Nanobody design against a Rhodococcus ASCH domain-containing protein

An arginine on an exposed β-strand marked the binding site on this ASCH domain-containing protein from Rhodococcus. Beside the strand lay a hydrophobic patch and a helix bearing a glutamate and a glutamine. All structures and outcomes here were computed, and none was tested at the bench.

Target sequence: MIIEVTEKIVRVRESDDLKRLHAEFSAVPPSAVAANVLVTSGLASAVEGDHILVSASALRELAGQSATTQDWSDSYQKMIDYAAGKGWYNPAADTIRVHIEVATTHHSE

Starting nanobody: EVQLVESGGGLVQAGGSLRLSCVASGIFLENKLLAWYRQPPGNERDWVATILRLIISDADSVKGRFTVSRDNAKNTLYLQMNSLEPEDTATYYCWDRESKIWGQGTLVTVSS

Modelled complex:
């Protein structure tokens, strides 16, 4: 699953790939405008250095609408449990620490 | 009474474009989770795209070809479809998560 952030919108891609979760920005570090778009969207509460703090409930609600499998919800919960085991999930805030990468065109370059 | 009414479907050649509209009455679409689905002939209804405020998501099968948008002033959801393929032939439905209301659908036929 990929959270793609621009200076105008947030796009969630690959919602059925629950084995990966990262954020993509057009530049690293993210621009103040792109960070504000992400926070204003309600999908994340903060941009912190090389990661974002994603609301687990907001991401589940959005990405669950795109689900093509009957067991998507169980697989999403397994992703949260895995993140919790790694220390990436904060149960008090209901947030997942998600790594930031530079957005690329997925051409063979 | 809540209603969603799709329009803009029709017959188009492969490589062509269409813009679908979904006009809502009885609810305001602003800040709602809204989606486009499609049902190919003889198949199940498949998810196409979702919009929630500034967040969009779309199916891999339509990646880069379809754009979902919303005009709050017109209370209308749009689907811009470009580079259409025969496999895109389906009845297209809009859907509102909160009310769980479907539109009646608009038929898109893409000829080779």
């Amino acid at each position: 699953m990929i959270i793609e952030v621009t200076e105008k919108i947030v796009r969630v891609r690959e919602s059925d790939d629950l084995k990966r979760l990262h954020a993509e920005f057009s530049a690293v570090p993210p621009s103040a405008v792109a960070a504000n778009v992400l926070v204003t969207s309600g999908l994340a509460s903060a941009v912190e250095g090389d990661h974002i703090l994603v609301s687990a409930s907001a991401l589940r609600e959005l990405a669950g609408q795109s689900a093509t499998t009957q067991d998507w919800s169980d697989s999403y919960q397994k992703m949260i449990d895995y993140a919790a085991g790694k220390g990436w999930y904060n149960p008090a805030a209901d947030t997942i620490r998600v790594h930031i990468e530079v957005a690329t065109t997925h051409h063979s370059e | 009474e809540v209603q969603l009414v799709e329009s803009g479907g029709g017959l188009v050649q492969a490589g062509g474009s269409l813009r679908l509209s979904c006009v809502a009455s009885g609810i305001f679409l602003e800040n709602k989770l809204l989606a486009w689905y499609r049902q190919p002939p003889g198949n199940e209804r498949d998810w196409v795209a979702t919009i929630l405020r500034l967040i969009i998501s779309d199916a891999d099968s339509v990646k880069g070809r379809f754009t979902v948008s919303r005009d709050n002033a017109k209370n209308t959801l749009y689907l811009q479809m470009n580079s259409l393929e025969p496999e895109d032939t389906a009845t297209y439905y809009c859907w509102d998560r909160e009310s769980k209301i479907w539109g009646q659908g608009t038929l898109v036929t893409v000829s080779s």

Residues are numbered sequentially along each chain, without an antibody numbering scheme. The nanobody's CDR2 paired with the target strand from Val10 to Val12, while CDR1, CDR3 and framework residues met the helix around target Glu61 and Gln65. Each round edited the template, meaning the best binder so far.

Round 1. L33V/R53M/S57D altered CDR1 Leu33, which rested against target Glu61 and Gln65, and CDR2 Arg53 and Ser57, which hydrogen-bonded to the backbone of target Thr40 and Val12, respectively. Predicted engagement fell far below the template's. No reliable pose emerged. Methionine cannot donate a side-chain hydrogen bond, and aspartate normally cannot either, so both links may have been lost.

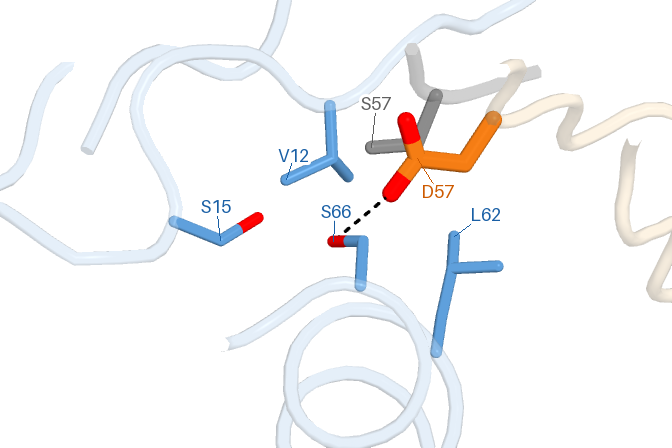
S57D near target Val12, Ser15, Leu62 and Ser66, with the old side chain gray, the new one orange and target residues blue. The close-ups each come from a single predicted structure, whose polar contacts are dashed; the text follows the consensus of the predictions, so the two can differ.

Round 2. L52Y/L54F/I56L lay within CDR2. Leu52 grazed target Leu62, Leu54 touched Thr40, and Ile56 lay against Ile9 and Arg11; the latter two binder residues also made backbone bonds to the target strand. When these edits were modeled, the complex was severely destabilized. Its geometry was uncertain, but two added rings and the loss of a strand-favoring β-branched residue could have disturbed the pairing.

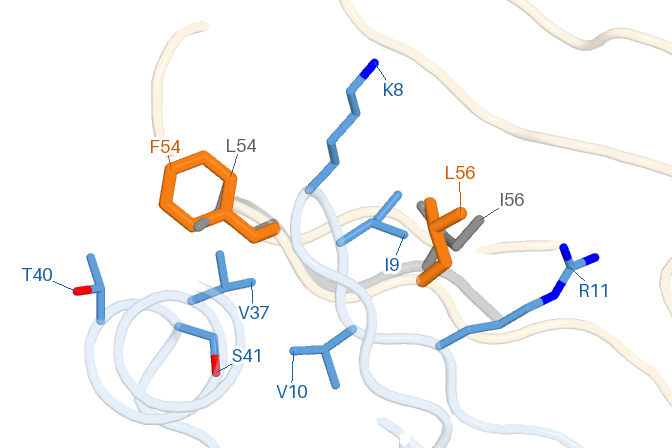
L54F/I56L beside target Ile9, Val10, Arg11 and Thr40.

Round 3. R53H/L54R/D58H replaced the binder's two contacts with target Thr40, along with Asp58, which formed a salt bridge with target Arg11. The mutant was expected to bind far less avidly than the template. It found no convincing placement. Histidine would not supply the negative charge for Arg11, and arginine probably suited the nonpolar contact at position 54 poorly.

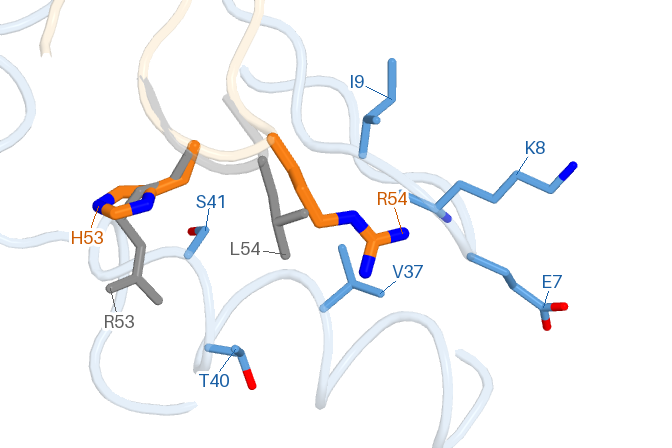
R53H/L54R overlaid on the template's pose, near target Val37, Thr40 and Ser41.

Round 4. L33F/I55E/D58S changed Leu33 at the helix, Asp58 opposite target Arg11, and Ile55, which nestled among target Val10, Ser41, Leu43 and Leu62. The predicted effect on engagement was a steep reduction. No dependable complex formed in the model. Burying a carboxylate in that hydrophobic pocket was a plausible cause, although the salt-bridge partner was also removed.

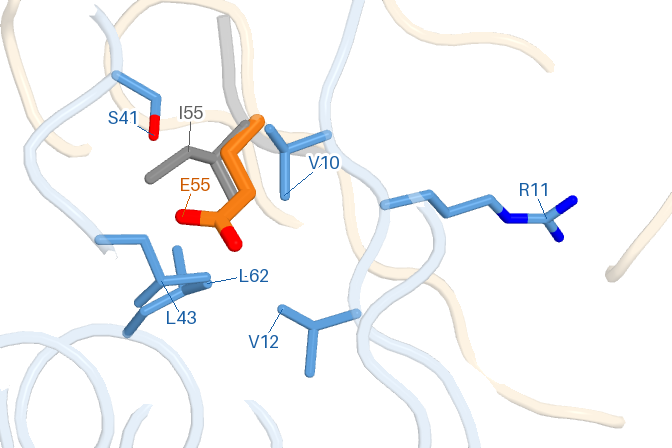
I55E overlaid on the template's pose, among target Val10, Ser41, Leu43 and Leu62.

Round 5. R53N/R97L removed two binder arginines: Arg53, bonded to the target Thr40 backbone, and CDR3 Arg97, which lay against target Glu61 and formed a salt bridge with it. The modeled complex was greatly destabilized. The pose was unresolved. Leucine could not pair with the glutamate, and asparagine may have been too short to reach Thr40.

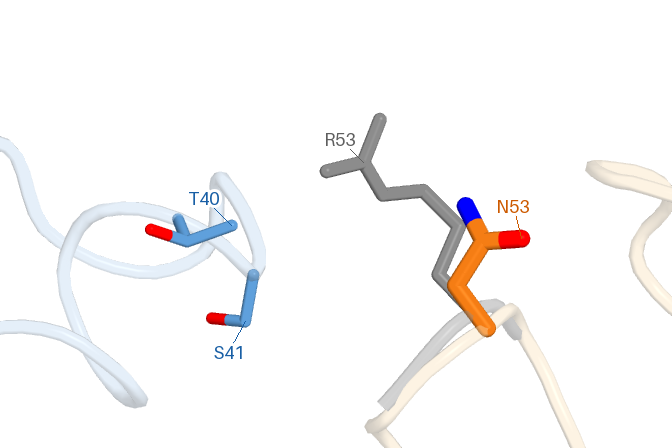
R53N overlaid on the template's pose, near target Thr40 and Ser41.

Round 6. L54F/S57Q enlarged binder Leu54, next to target Thr40, and Ser57, which touched target Val12 and bonded to its backbone. This mutant was predicted to bind much more weakly than the template. It had no trustworthy pose. Either larger side chain might have crowded the paired strands.

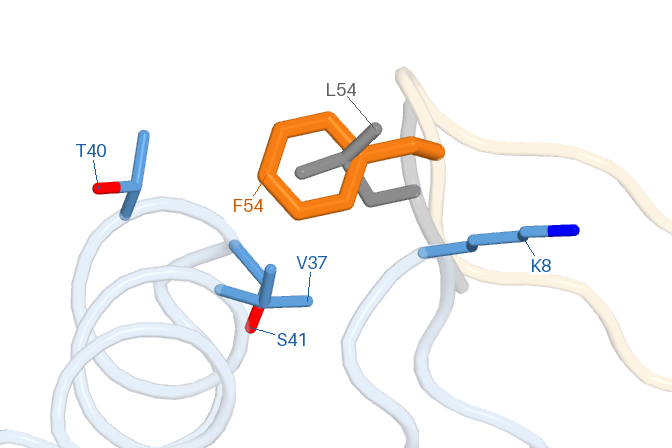
L54F near target Lys8, Val37, Thr40 and Ser41.

Round 7. L52K/R97K put lysines in place of binder Leu52, which only brushed target Leu62, and Arg97, the partner of target Glu61. Predicted engagement improved, and this design became the template. Both lysines formed salt bridges with Glu61, while binder Trp95 lost its contact with target Gln65. Trading a marginal hydrophobic contact for a second charge pair probably helped, though neither edit was tested alone.

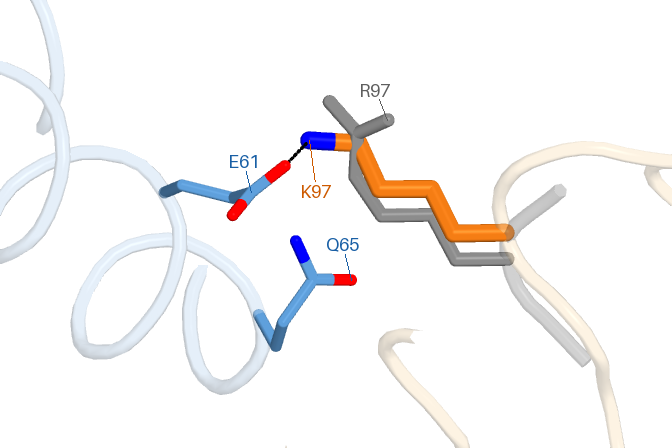
R97K beside target Glu61 and Gln65.

Round 8. F28T/I55V/D58E changed CDR1 Phe28, which had no persistent target contact, Ile55 in the hydrophobic pocket, and Asp58, paired with target Arg11. The modeled complex was stabilized, and all three edits were carried forward. Thr28 stayed clear of the target, Val55 kept target Val10, Leu43 and Leu62 but lost Ser41, and Glu58 preserved the salt bridge. Binder Asp60 also came near the like-charged target Asp16. These contacts did not readily explain the gain.

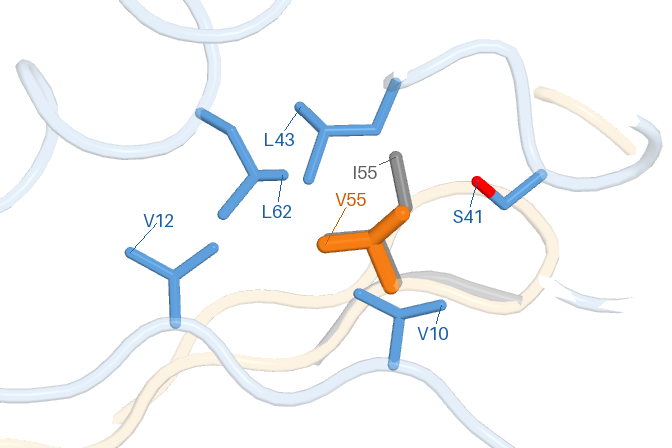
I55V among target Val10, Val12, Ser41, Leu43 and Leu62.

Round 9. L33K/I56E/K97Q replaced binder Leu33, now touching target Glu61, Leu62 and Gln65; Ile56, against target Ile9 and Arg11; and Lys97, paired with Glu61. The mutant was expected to bind far less avidly than the template. No credible pose was found. Despite opposite charges nearby for both new charged residues, the loss of nonpolar packing and an existing salt bridge may have dominated.

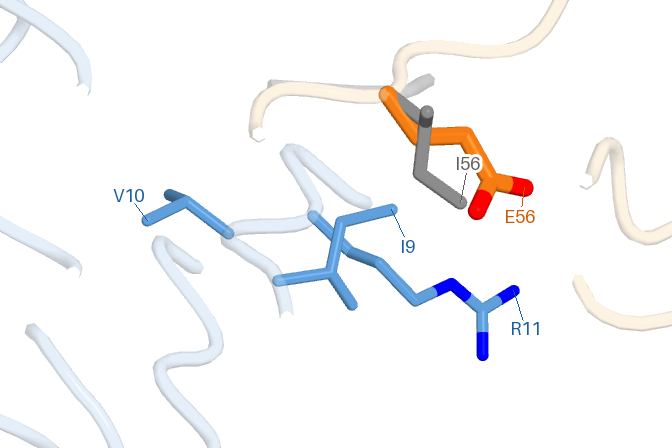
I56E beside target Ile9, Val10 and Arg11.

Round 10. V55I/I56K restored isoleucine in the pocket formed by target Val10, Leu43 and Leu62, and replaced the binder residue lying on target Ile9 and Arg11. Computed engagement dropped sharply. The binder's position was uncertain. Earlier templates had accommodated Ile55, so the likelier cause was Lys56, a positive charge next to Arg11.

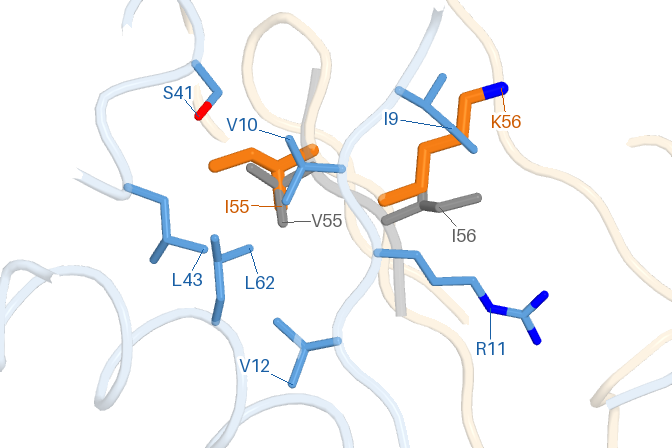
V55I/I56K near target Ile9, Val10, Arg11, Leu43 and Leu62.

Round 11. L33T/L54I/V55G altered binder Leu33 at the helix, Leu54, now against target Val37, Thr40 and Ser41, and Val55 in the pocket. In the model, the complex was heavily destabilized. It lacked a well-defined pose. Glycine would have emptied the pocket and loosened the strand, though the other edits could have contributed.

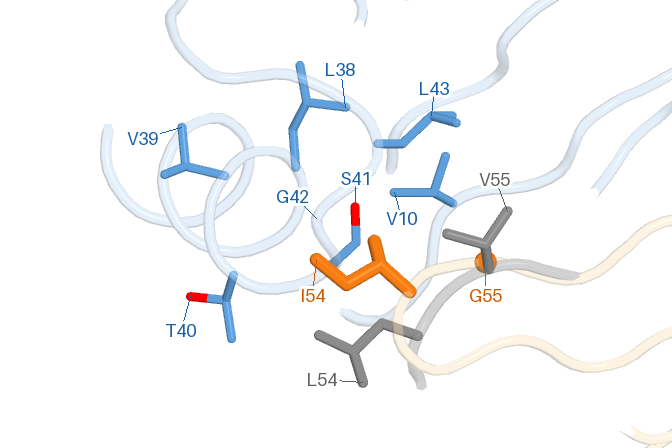
L54I/V55G overlaid on the template's pose, near target Val10, Thr40, Ser41 and Leu43.

Round 12. K32N/I56V/S99T changed CDR1 Lys32 and CDR3 Ser99, neither in lasting contact with the target, and Ile56, which lay on target Ile9 and Arg11. The mutant was predicted to bind more avidly and became the template. Val56 kept that packing and the backbone bonds to target Val10 and Val12, while Asn32 and Thr99 remained outside the interface. Valine's β-branching presumably suited the strand, but the contacts left the improvement unexplained.

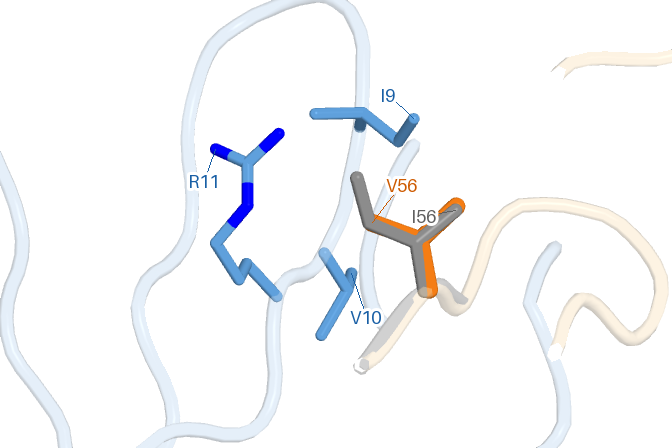
I56V beside target Ile9, Val10 and Arg11.

Round 13. K52T/L54G/V55R replaced binder Lys52, paired with target Glu61, Leu54, against target Val37, Thr40 and Ser41, and the pocket residue Val55. Predicted engagement was greatly reduced. No pose could be trusted. Lost charge pairing, lost packing and a bulky cation in the hydrophobic pocket were all plausible causes.

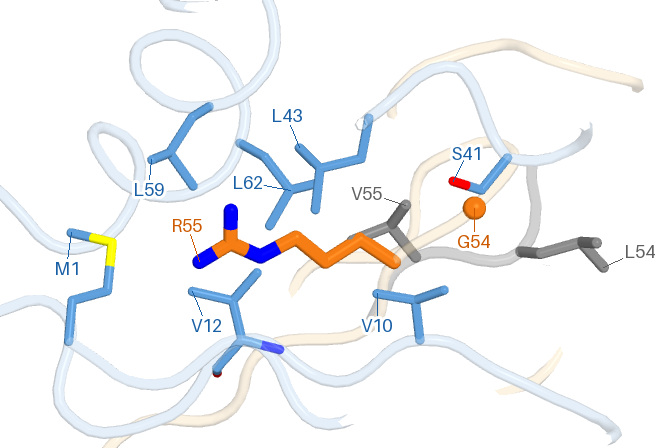
L54G/V55R overlaid on the template's pose, near target Val10, Ser41, Leu43 and Leu62.

Round 14. K52R/E58T/K97F changed all three salt-bridging binder residues: the lysines at target Glu61 and the glutamate at target Arg11. When this was modeled, the complex was markedly destabilized. The placement was unreliable. Only Arg52 retained a charge, which probably could not make up for two missing pairs.

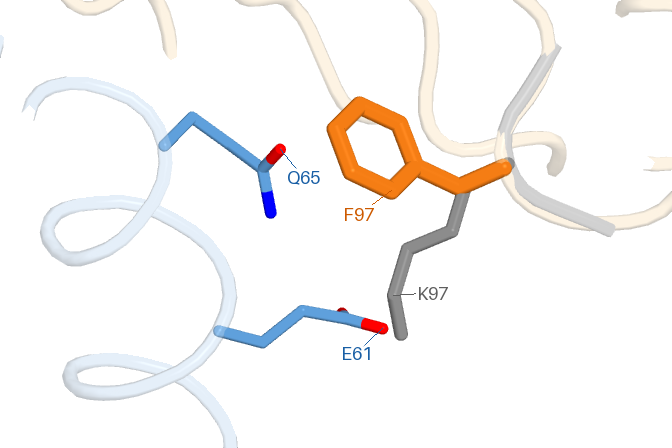
K97F overlaid on the template's pose, beside target Glu61 and Gln65.

Round 15. L33Q/R53L/E58Q altered binder Leu33, against target Glu61 and Gln65, Arg53, bonded to target Thr40, and Glu58, paired with target Arg11. The mutant was expected to bind much less tightly than the template. The model gave no clear pose. Gln58 kept glutamate's shape without its charge and Leu53 had no side-chain donor, so two polar anchors were probably weakened.

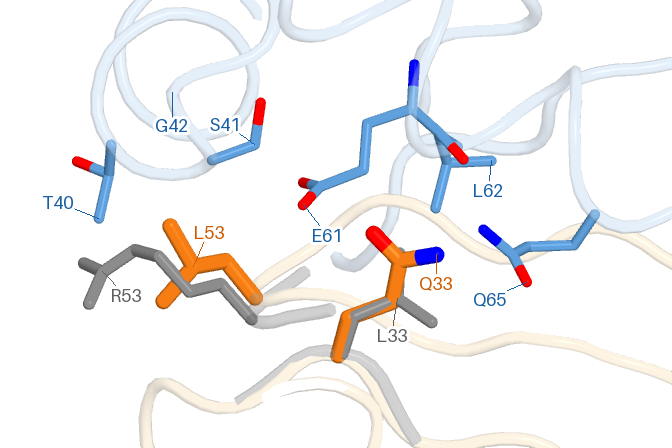
L33Q/R53L overlaid on the template's pose, near target Thr40, Ser41, Glu61 and Gln65.

Round 16. L54I/V55A changed binder Leu54, on target Val37, Thr40 and Ser41, and Val55, on target Val10, Leu43 and Leu62. Computed engagement fell well below the template's. Ile54 kept leucine's contacts and its backbone bond to Val10, but Ala55 reached only Leu62. A new hydrogen bond from binder Tyr37 to target Gln65 and packing of binder Thr50 on Leu62 did not compensate. An underfilled pocket was the likeliest explanation.

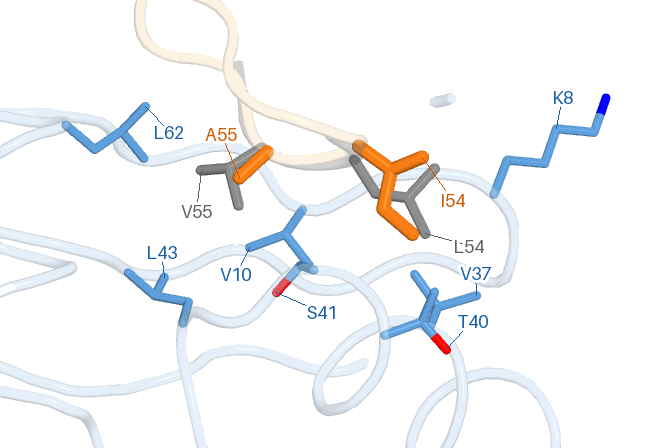
L54I/V55A near target Val10, Val37, Thr40, Leu43 and Leu62.

Round 17. L29I/K52S/K97R changed CDR1 Leu29, which made no regular target contact, and both lysines paired with target Glu61. The modeled complex was strongly destabilized. No convincing pose remained. Arg97 had bridged to Glu61 in the starting design, so losing Lys52 was the more natural suspect. That design had managed with leucine at position 52, however, leaving the size of the drop unexplained.

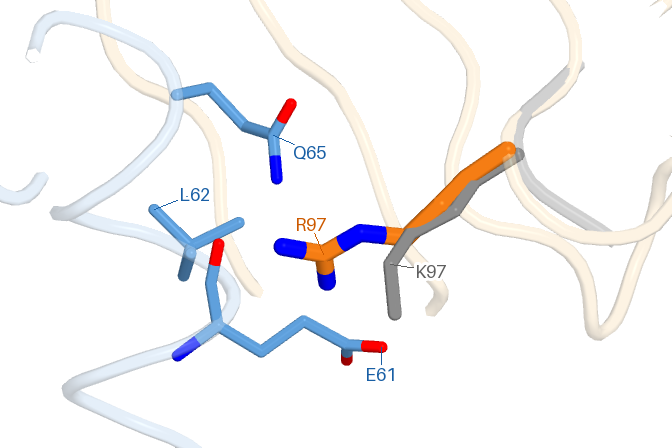
K97R overlaid on the template's pose, near target Glu61, Leu62 and Gln65.

The best design came from round 12 and carried F28T/K32N/L52K/I55V/I56V/D58E/R97K/S99T. Its interface was modeled with confidence, and it was predicted to bind far better than the starting nanobody.

Final sequence: EVQLVESGGGLVQAGGSLRLSCVASGITLENNLLAWYRQPPGNERDWVATIKRLVVSEADSVKGRFTVSRDNAKNTLYLQMNSLEPEDTATYYCWDKETKIWGQGTLVTVSS

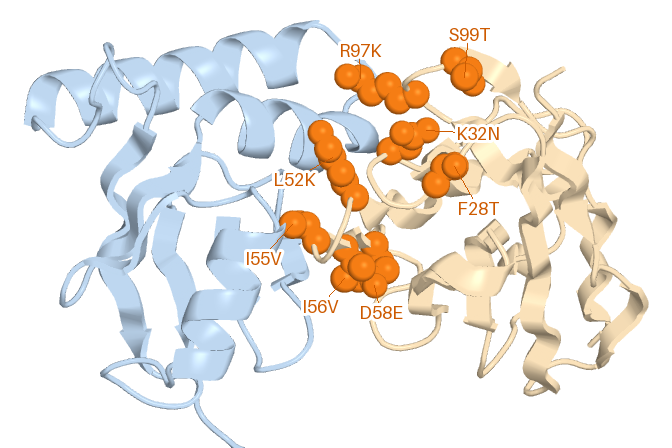
The whole final complex, with the target pale blue, the binder pale orange and side chains that differ from the start as orange spheres.

Against this target, the predictions favored a CDR2 strand paired with the backbone of target Val10 and Val12. On the binder, they favored leucine at 54 against target Val37, Thr40 and Ser41; valine or isoleucine at 55 in the pocket of target Val10, Leu43 and Leu62; and valine or isoleucine at 56 over target Ile9 and Arg11. The best design had valine at both 55 and 56.

Around that core, the favored binder residues were an acid at 58 for target Arg11, lysines at 52 and 97 for target Glu61, and Arg53 and Ser57 for hydrogen bonds to the target backbone. Binder Leu33, Trp47 and Thr50 covered the helix around target Gln65. Binder Lys63 remained near the like-charged target Arg13 and was never edited.

The predictions argued against charge at binder positions 54 to 56, glycine or alanine at 55, aromatic bulk at 54, and removal of the salt bridges. Because every round combined edits, these preferences were inferences from groups of changes. At established contacts, the improving designs made only conservative substitutions, and their one new salt bridge came from a position that had contributed little contact before.